# Swap by swap: a minibinder for L-rhamnose mutarotase

The target is L-rhamnose mutarotase from the Terrabacteria group.

Target sequence: MKRYLFVIEIKPEHLKGYIDIHKNPWPEVLKEIKNAGAKELLIWNYKNLSIVYYECEDIDKIYEYMGKTDVNKRWNAVVSPWFEESPSLDGSGSVATCEKIFDLQQQIKGKLEEF

Starting binder: MSKEILEEALKANEEHKDEILAAMKAQGVDPKTDPEGTADVQGEFFLKIDPEYAYFFFVLFFMFDADIEDDEEVKAAYKKDFPEVFEYYMKLQ

Predicted complex (target, then binder):
């Protein structure tokens, strides 16, 4: 089980619409995300950023699965025009994720447990 | 989805009715007998104009595609989550 974070920049004029549909997504998109192997999927908004967090085995496999589904095709057709840049979320490549630069539990185990 | 966005989408659908009917004909979709295919064509049409209207017609498409009359739990979820689109869906029944 791995944790991933990535960020999508949303066109400011479309931010409200982007937020609104994520607060009330289609039941079919939820079903397929769960079938794709997402244990957790959380999305935060800050300014015009969509901050996406996953817990799953492999985020590239999530998007490979989702890219084959009809519901994801329709969902992405709605939201992708709202991105400032088109991230590789269609399953055709690797998802560009944020680098984790600090993990408290990992740091504690390597240092405090020896004492 | 607000009642205002639903009303705007339906108004836009009427304003573009000749273009949408042409698209349905080109895809072999009969609006009298194929409400699922009709919603699909409408959603695809509005992707180029206003994705928020496309969103409405794709929700409607999924209500028909999922055959929500056969599953009261799914039907209740759609009614709860998309009450305005669900009201329109029920008028088409």
């Amino acid at each position: 089980m791995k944790r991933y974070l990535f960020v999508i920049e949303i066109k400011p004029e479309h931010l409200k619409g982007y937020i609104d549909i994520h607060k009330n997504p289609w039941p079919e998109v939820l079903k397929e995300i769960k079938n794709a192997g997402a244990k957790e999927l959380l999305i935060w908004n800050y300014k015009n950023l969509s901050i996406v967090y996953y817990e799953c085995e492999d985020i590239d496999k999530i998007y490979e699965y989702m890219g084959k589904t009809d519901v994801n095709k329709r969902w992405n057709a709605v939201v992708s025009p709202w991105f400032e840049e088109s991230p590789s979320l269609d399953g055709s490549g690797s998802v560009a994720t944020c680098e984790k630069i600090f993990d408290l539990q990992q740091q504690i185990k390597g240092k405090l447990e020896e004492f | 989805m607000s009642k205002e966005i639903l009303e705007e989408a339906l108004k836009a659908n009427e304003e573009h009715k000749d273009e949408i009917l042409a698209a349905m004909k080109a895809q072999g979709v009969d609006p009298k007998t194929d409400p699922e295919g009709t919603a699909d064509v409408q959603g695809e049409f509005f992707l180029k104009i206003d994705p928020e209207y496309a969103y409405f017609f794709f929700v409607l498409f999924f209500m028909f595609d999922a055959d929500i009359e056969d599953d009261e739990e799914v039907k209740a979820a759609y009614k709860k989550d998309f009450p305005e689109v669900f009201e329109y869906y029920m008028k088409l029944q």

Every structure and binding outcome here is a computed prediction, and none has been measured.

## Trial 1: V74->L

With V74->L, the modelled interface improves, and this variant becomes the baseline, the design on which the next swap is made. The starting binder has no reliable placement on the target. Now L74, in the binder's fourth helix, rests against the target's P27. Leucine is longer than valine and may reach the proline ring more easily.

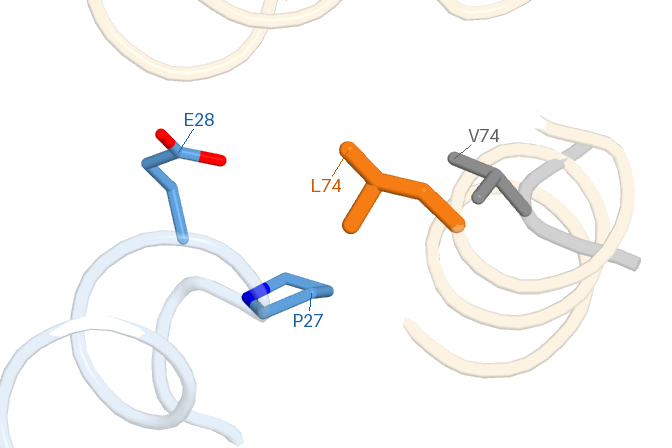
V74->L beside target P27 and E28, with the old side chain gray, the new one orange and target residues blue. The close-ups each come from a single predicted structure, whose polar contacts are dashed; the description keeps to bonds found in a majority of the models.

## Trial 2: K32->V + F58->A

Predicted affinity falls sharply with K32->V + F58->A, so the baseline stays. The binder's K32 sits in a loop without lasting target contact, while F58, in helix 3, lies against target W26, R74 and V78. The variant has no convincing bound arrangement. Losing the large ring is the likelier cause, though this trial cannot separate the swaps.

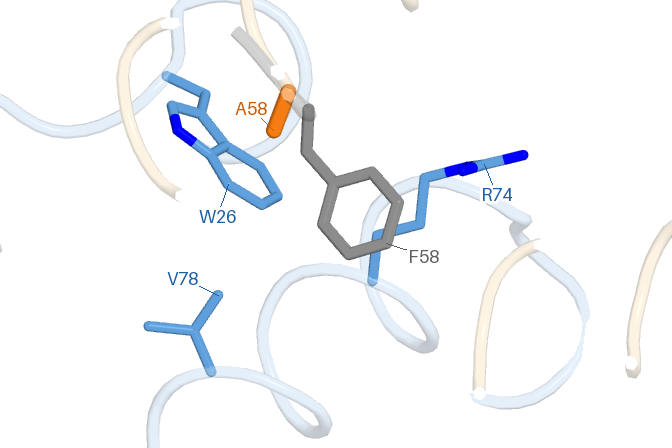
F58->A with target W26, R74 and V78.

## Trial 3: F62->E + F82->D

F62->E + F82->D comes out far behind in the prediction and is dropped. In the baseline, binder F62 meets target W26, E28, V71 and R74, and the binder's loop residue F82 covers the target from N24 to P27. With both rings replaced by acids, docking becomes uncertain. Burying charge against tryptophan and proline is probably costly.

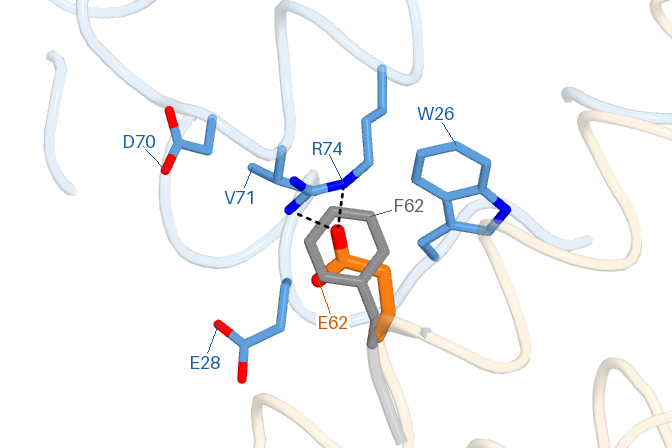
F62->E among target W26, E28, V71 and R74.

## Trial 4: D71->Q

Predicted binding is greatly reduced by D71->Q, and the aspartate stays. This binder loop residue makes no consistent contact with the target, yet the variant loses its clear placement. The contacts do not explain the result.

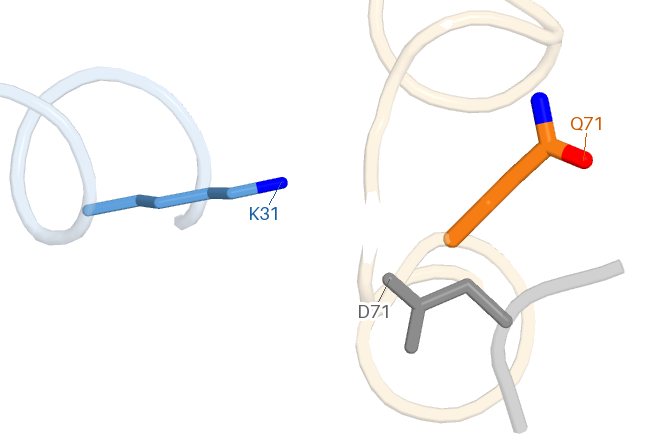
D71->Q near target K31, overlaid on the baseline pose.

## Trial 5: F62->G + F82->Y

The modelled interface deteriorates badly under F62->G + F82->Y, and neither swap is kept. Both binder phenylalanines touch target W26 in the baseline, and no dependable complex emerges without them. Glycine removes a side chain and can loosen a helix, while tyrosine adds a hydroxyl that needs room and a partner. Either could be responsible.

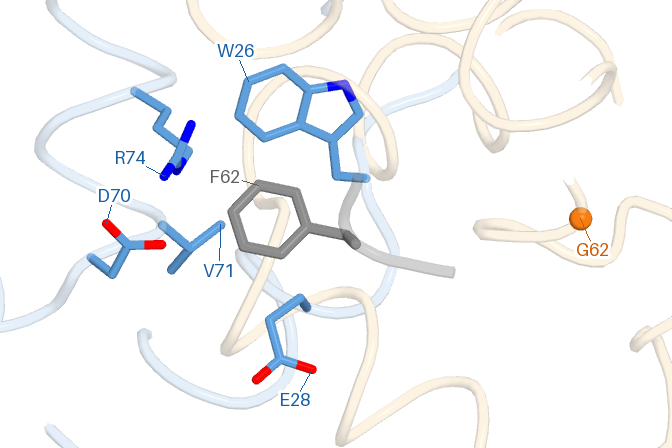
F62->G on the baseline pose, with target W26, E28, V71 and R74.

## Trial 6: F58->Q

F58->Q brings a large drop in predicted affinity and is discarded. The binder gives up the ring that sits against target W26, R74 and V78, and its position is no longer well defined. Glutamine is fairly long but polar, so this site appears to need a broad nonpolar surface, which also fits the alanine variant in trial 2.

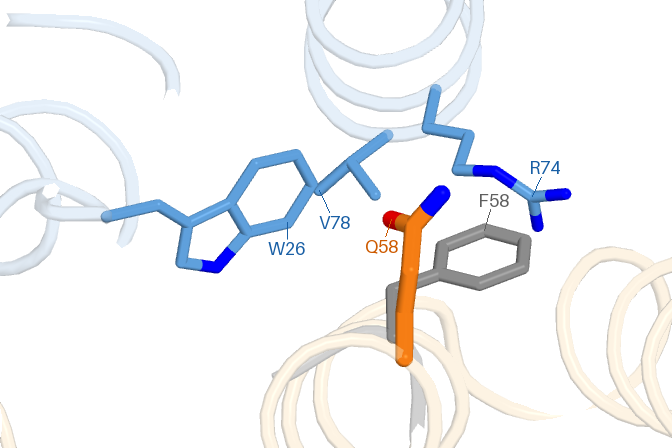
F58->Q overlaid on the baseline pose beside target W26, R74 and V78.

## Trial 7: L47->K

Predicted affinity decreases with L47->K, leaving the baseline as it is. From binder helix 2, the leucine contacts target A77 and V78, whereas the lysine variant cannot be placed with confidence. Those small nonpolar side chains presumably offer nothing to offset a nearby charge.

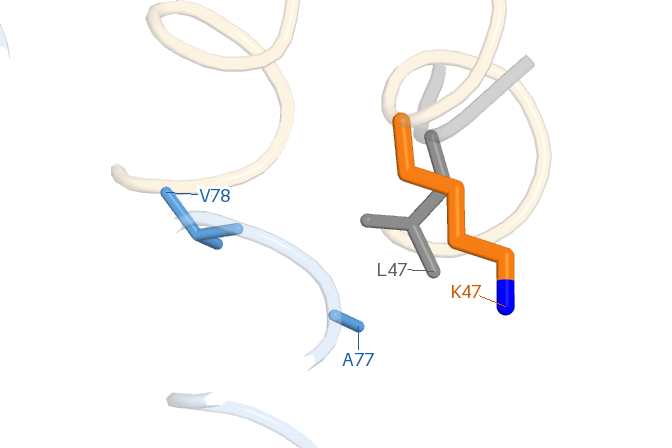
L47->K next to target A77 and V78.

## Trial 8: F62->M

F62->M comes out behind in the prediction and is set aside. The binder's phenylalanine fits among target W26, E28, V71 and R74, but with methionine the binding mode is unclear. Hydrophobicity alone seems insufficient here: a flexible chain may be a poor stand-in for a flat ring against tryptophan and arginine.

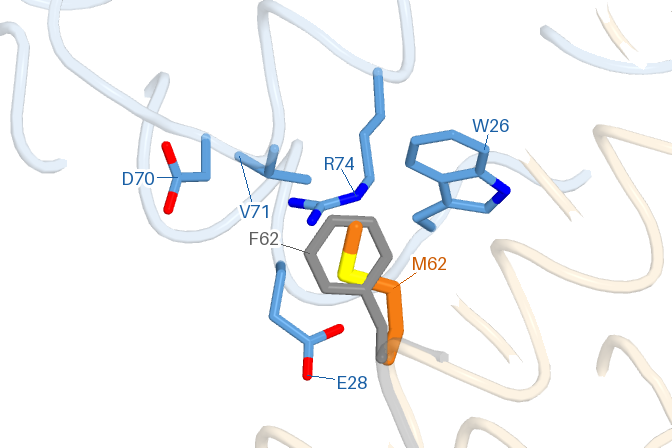
F62->M with target W26, E28, V71 and R74.

## Trial 9: A77->V

Predicted affinity rises steeply with A77->V, which joins L74 in the baseline. Alanine in binder helix 4 sits against target P27, and valine only grazes it, so direct contact does not account for the gain. The larger side chain might instead change how the binder's own helices settle.

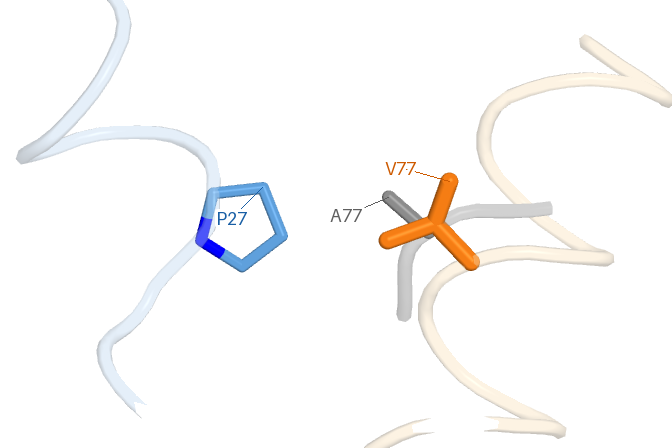
A77->V beside target P27.

## Trial 10: F61->D

With F61->D, predicted binding is strongly reduced, and the phenylalanine is retained. Its ring, on binder helix 3, lies against target R74. Aspartate forms a salt bridge with that same arginine, but elsewhere binder P51 loses contact with target W82. The new charge pair apparently cannot make up for the lost packing, and it may shift how the binder sits.

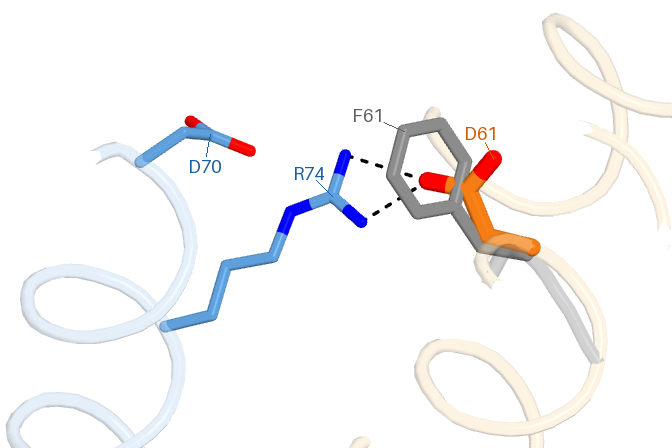
F61->D with target D70 and R74.

## Trial 11: D40->A + F82->P

D40->A + F82->P lands far behind the baseline in the prediction and goes no further. The swaps remove binder D40's salt bridge to target R74 and the F82 ring that touches target N24 and W26. No reliable pose remains. Proline may also reshape the binder's loop, but the blame cannot be assigned to one swap.

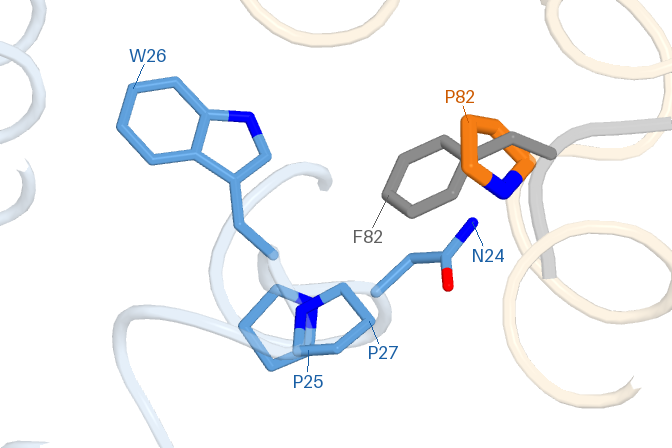
F82->P on the baseline pose, alongside target N24 through P27.

## Trial 12: P51->L + E52->S

Predicted affinity decreases markedly with P51->L + E52->S, so both are dropped. Early in binder helix 3, P51 nestles against target V78, P81 and W82, and E52 also leans on W82. The variant's placement is uncertain. Leucine may fit poorly where compact proline sits, or serine may be too short to cover the tryptophan.

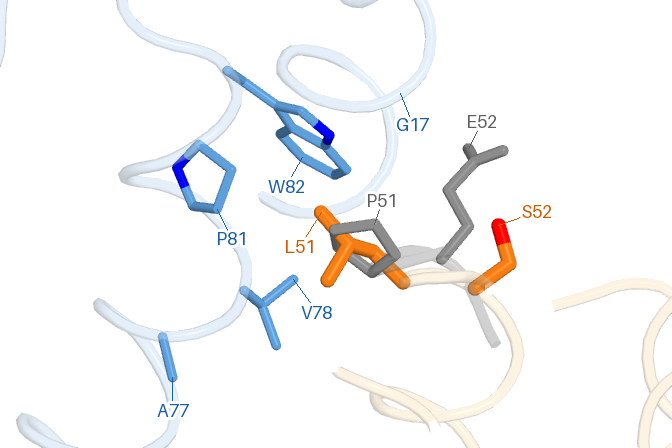
P51->L + E52->S near target V78, P81 and W82.

## Trial 13: Y55->F

Y55->F makes the modelled interface deteriorate severely, and tyrosine stays. Binder Y55 touches target I21, W26, W75 and V78 and hydrogen bonds to the backbone of target N24. Phenylalanine lacks only the hydroxyl, yet the binder no longer docks convincingly. That suggests the hydrogen bond anchors the ring within this largely nonpolar patch.

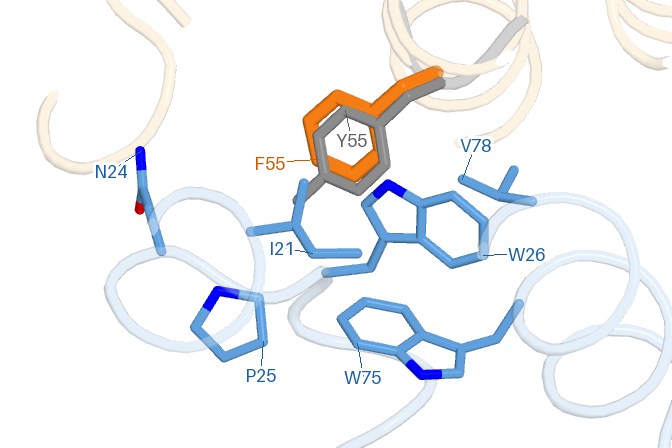
Y55->F overlaid on the baseline pose, with target I21, N24, W26, W75 and V78.

## Trial 14: L47->V

Predicted binding is reduced by L47->V, which is not kept. The binder's valine still reaches target A77 but loses leucine's contact with V78. Taken with the lysine variant, this suggests that the position needs both nonpolar character and enough reach.

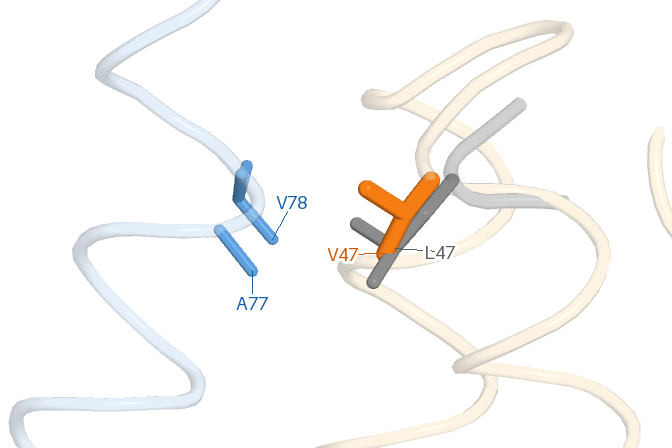
L47->V beside target A77 and V78.

## Trial 15: F62->L

With F62->L, predicted affinity falls a long way, and the baseline holds. The binder loses its ring against target W26, E28, V71 and R74, along with any well-defined pose. Neither leucine nor methionine matches phenylalanine, which points to a need for aromatic shape. Methionine's milder loss may reflect its greater length and flexibility.

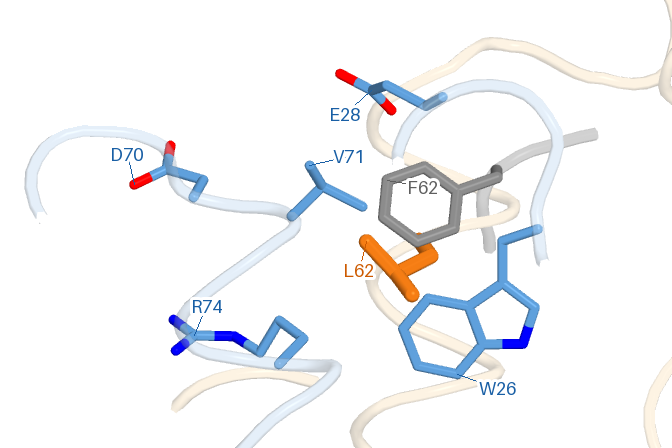
F62->L among target W26, E28, V71 and R74.

## Trial 16: E52->L + D81->Q

E52->L + D81->Q comes out far ahead in the prediction, and both swaps enter the baseline. Binder L52 keeps the glutamate's contact with target W82, plausibly giving the indole a better nonpolar partner. In binder helix 4, D81 simply rests against target N24. Q81 hydrogen bonds to N24 through both backbone and side chain, bonds to the backbone of target P25, and touches N24 and P27.

Elsewhere, binder Y55 gains a backbone hydrogen bond to target W26, while binder V59 and L74 lose touch with target W26 and P27, respectively. Glutamine's longer reach and ability to donate hydrogen bonds probably suit this target loop, but neither swap is tested alone.

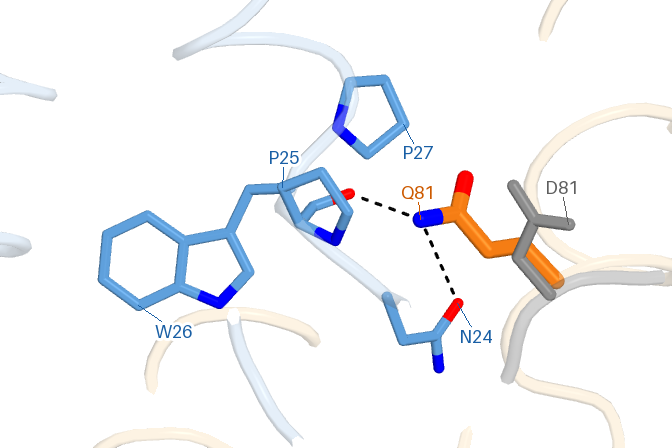
D81->Q with target N24, P25, W26 and P27.

## Trial 17: Y78->F

Predicted affinity decreases with Y78->F, so tyrosine is retained. Either ring on binder helix 4 contacts target P27, but only tyrosine hydrogen bonds to target E28. The missing bond is the likely cost.

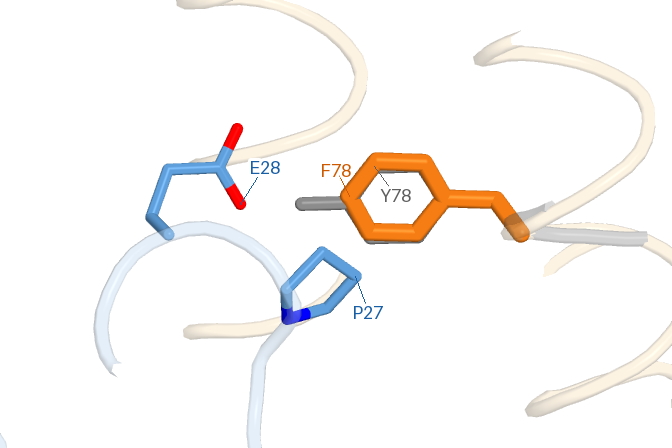
Y78->F beside target P27 and E28.

## What this target wants from a binder

The best design of the series carries E52->L + V74->L + A77->V + D81->Q, and its predicted binding is greatly improved over the start.

Final binder: MSKEILEEALKANEEHKDEILAAMKAQGVDPKTDPEGTADVQGEFFLKIDPLYAYFFFVLFFMFDADIEDDEELKAVYKKQFPEVFEYYMKLQ

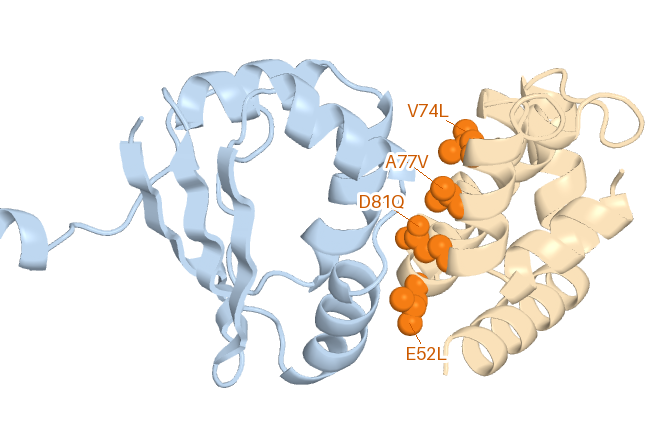
The final complex, with the target pale blue, the binder pale orange and side chains that differ from the start as orange spheres.

The predictions favor an aromatic core on binder helix 3: F58 and F62 against target W26 and R74, F61 against R74, and Y55 with its hydroxyl available to the backbone of target N24. Beside this core, the binder's nonpolar L47, P51 and L52 cover the target patch formed by A77, V78, P81 and W82.

Along target N24 to E28, the favored design combines hydrogen bonds from binder Y78 and Q81 with packing from V77 and F82. Binder D40 pairs with target R74. The evidence for D40, P51, L52, Q81 and F82 is less direct, since those positions change only in paired swaps. The predictions also prefer binder D71 and L74, although neither contacts the target steadily in the final model.

The swaps to avoid are those that replace the core rings, even with hydrophobic chains or a salt bridge partner, strip the hydroxyl from binder Y55 or Y78, or put a shorter or charged side chain at binder position 47.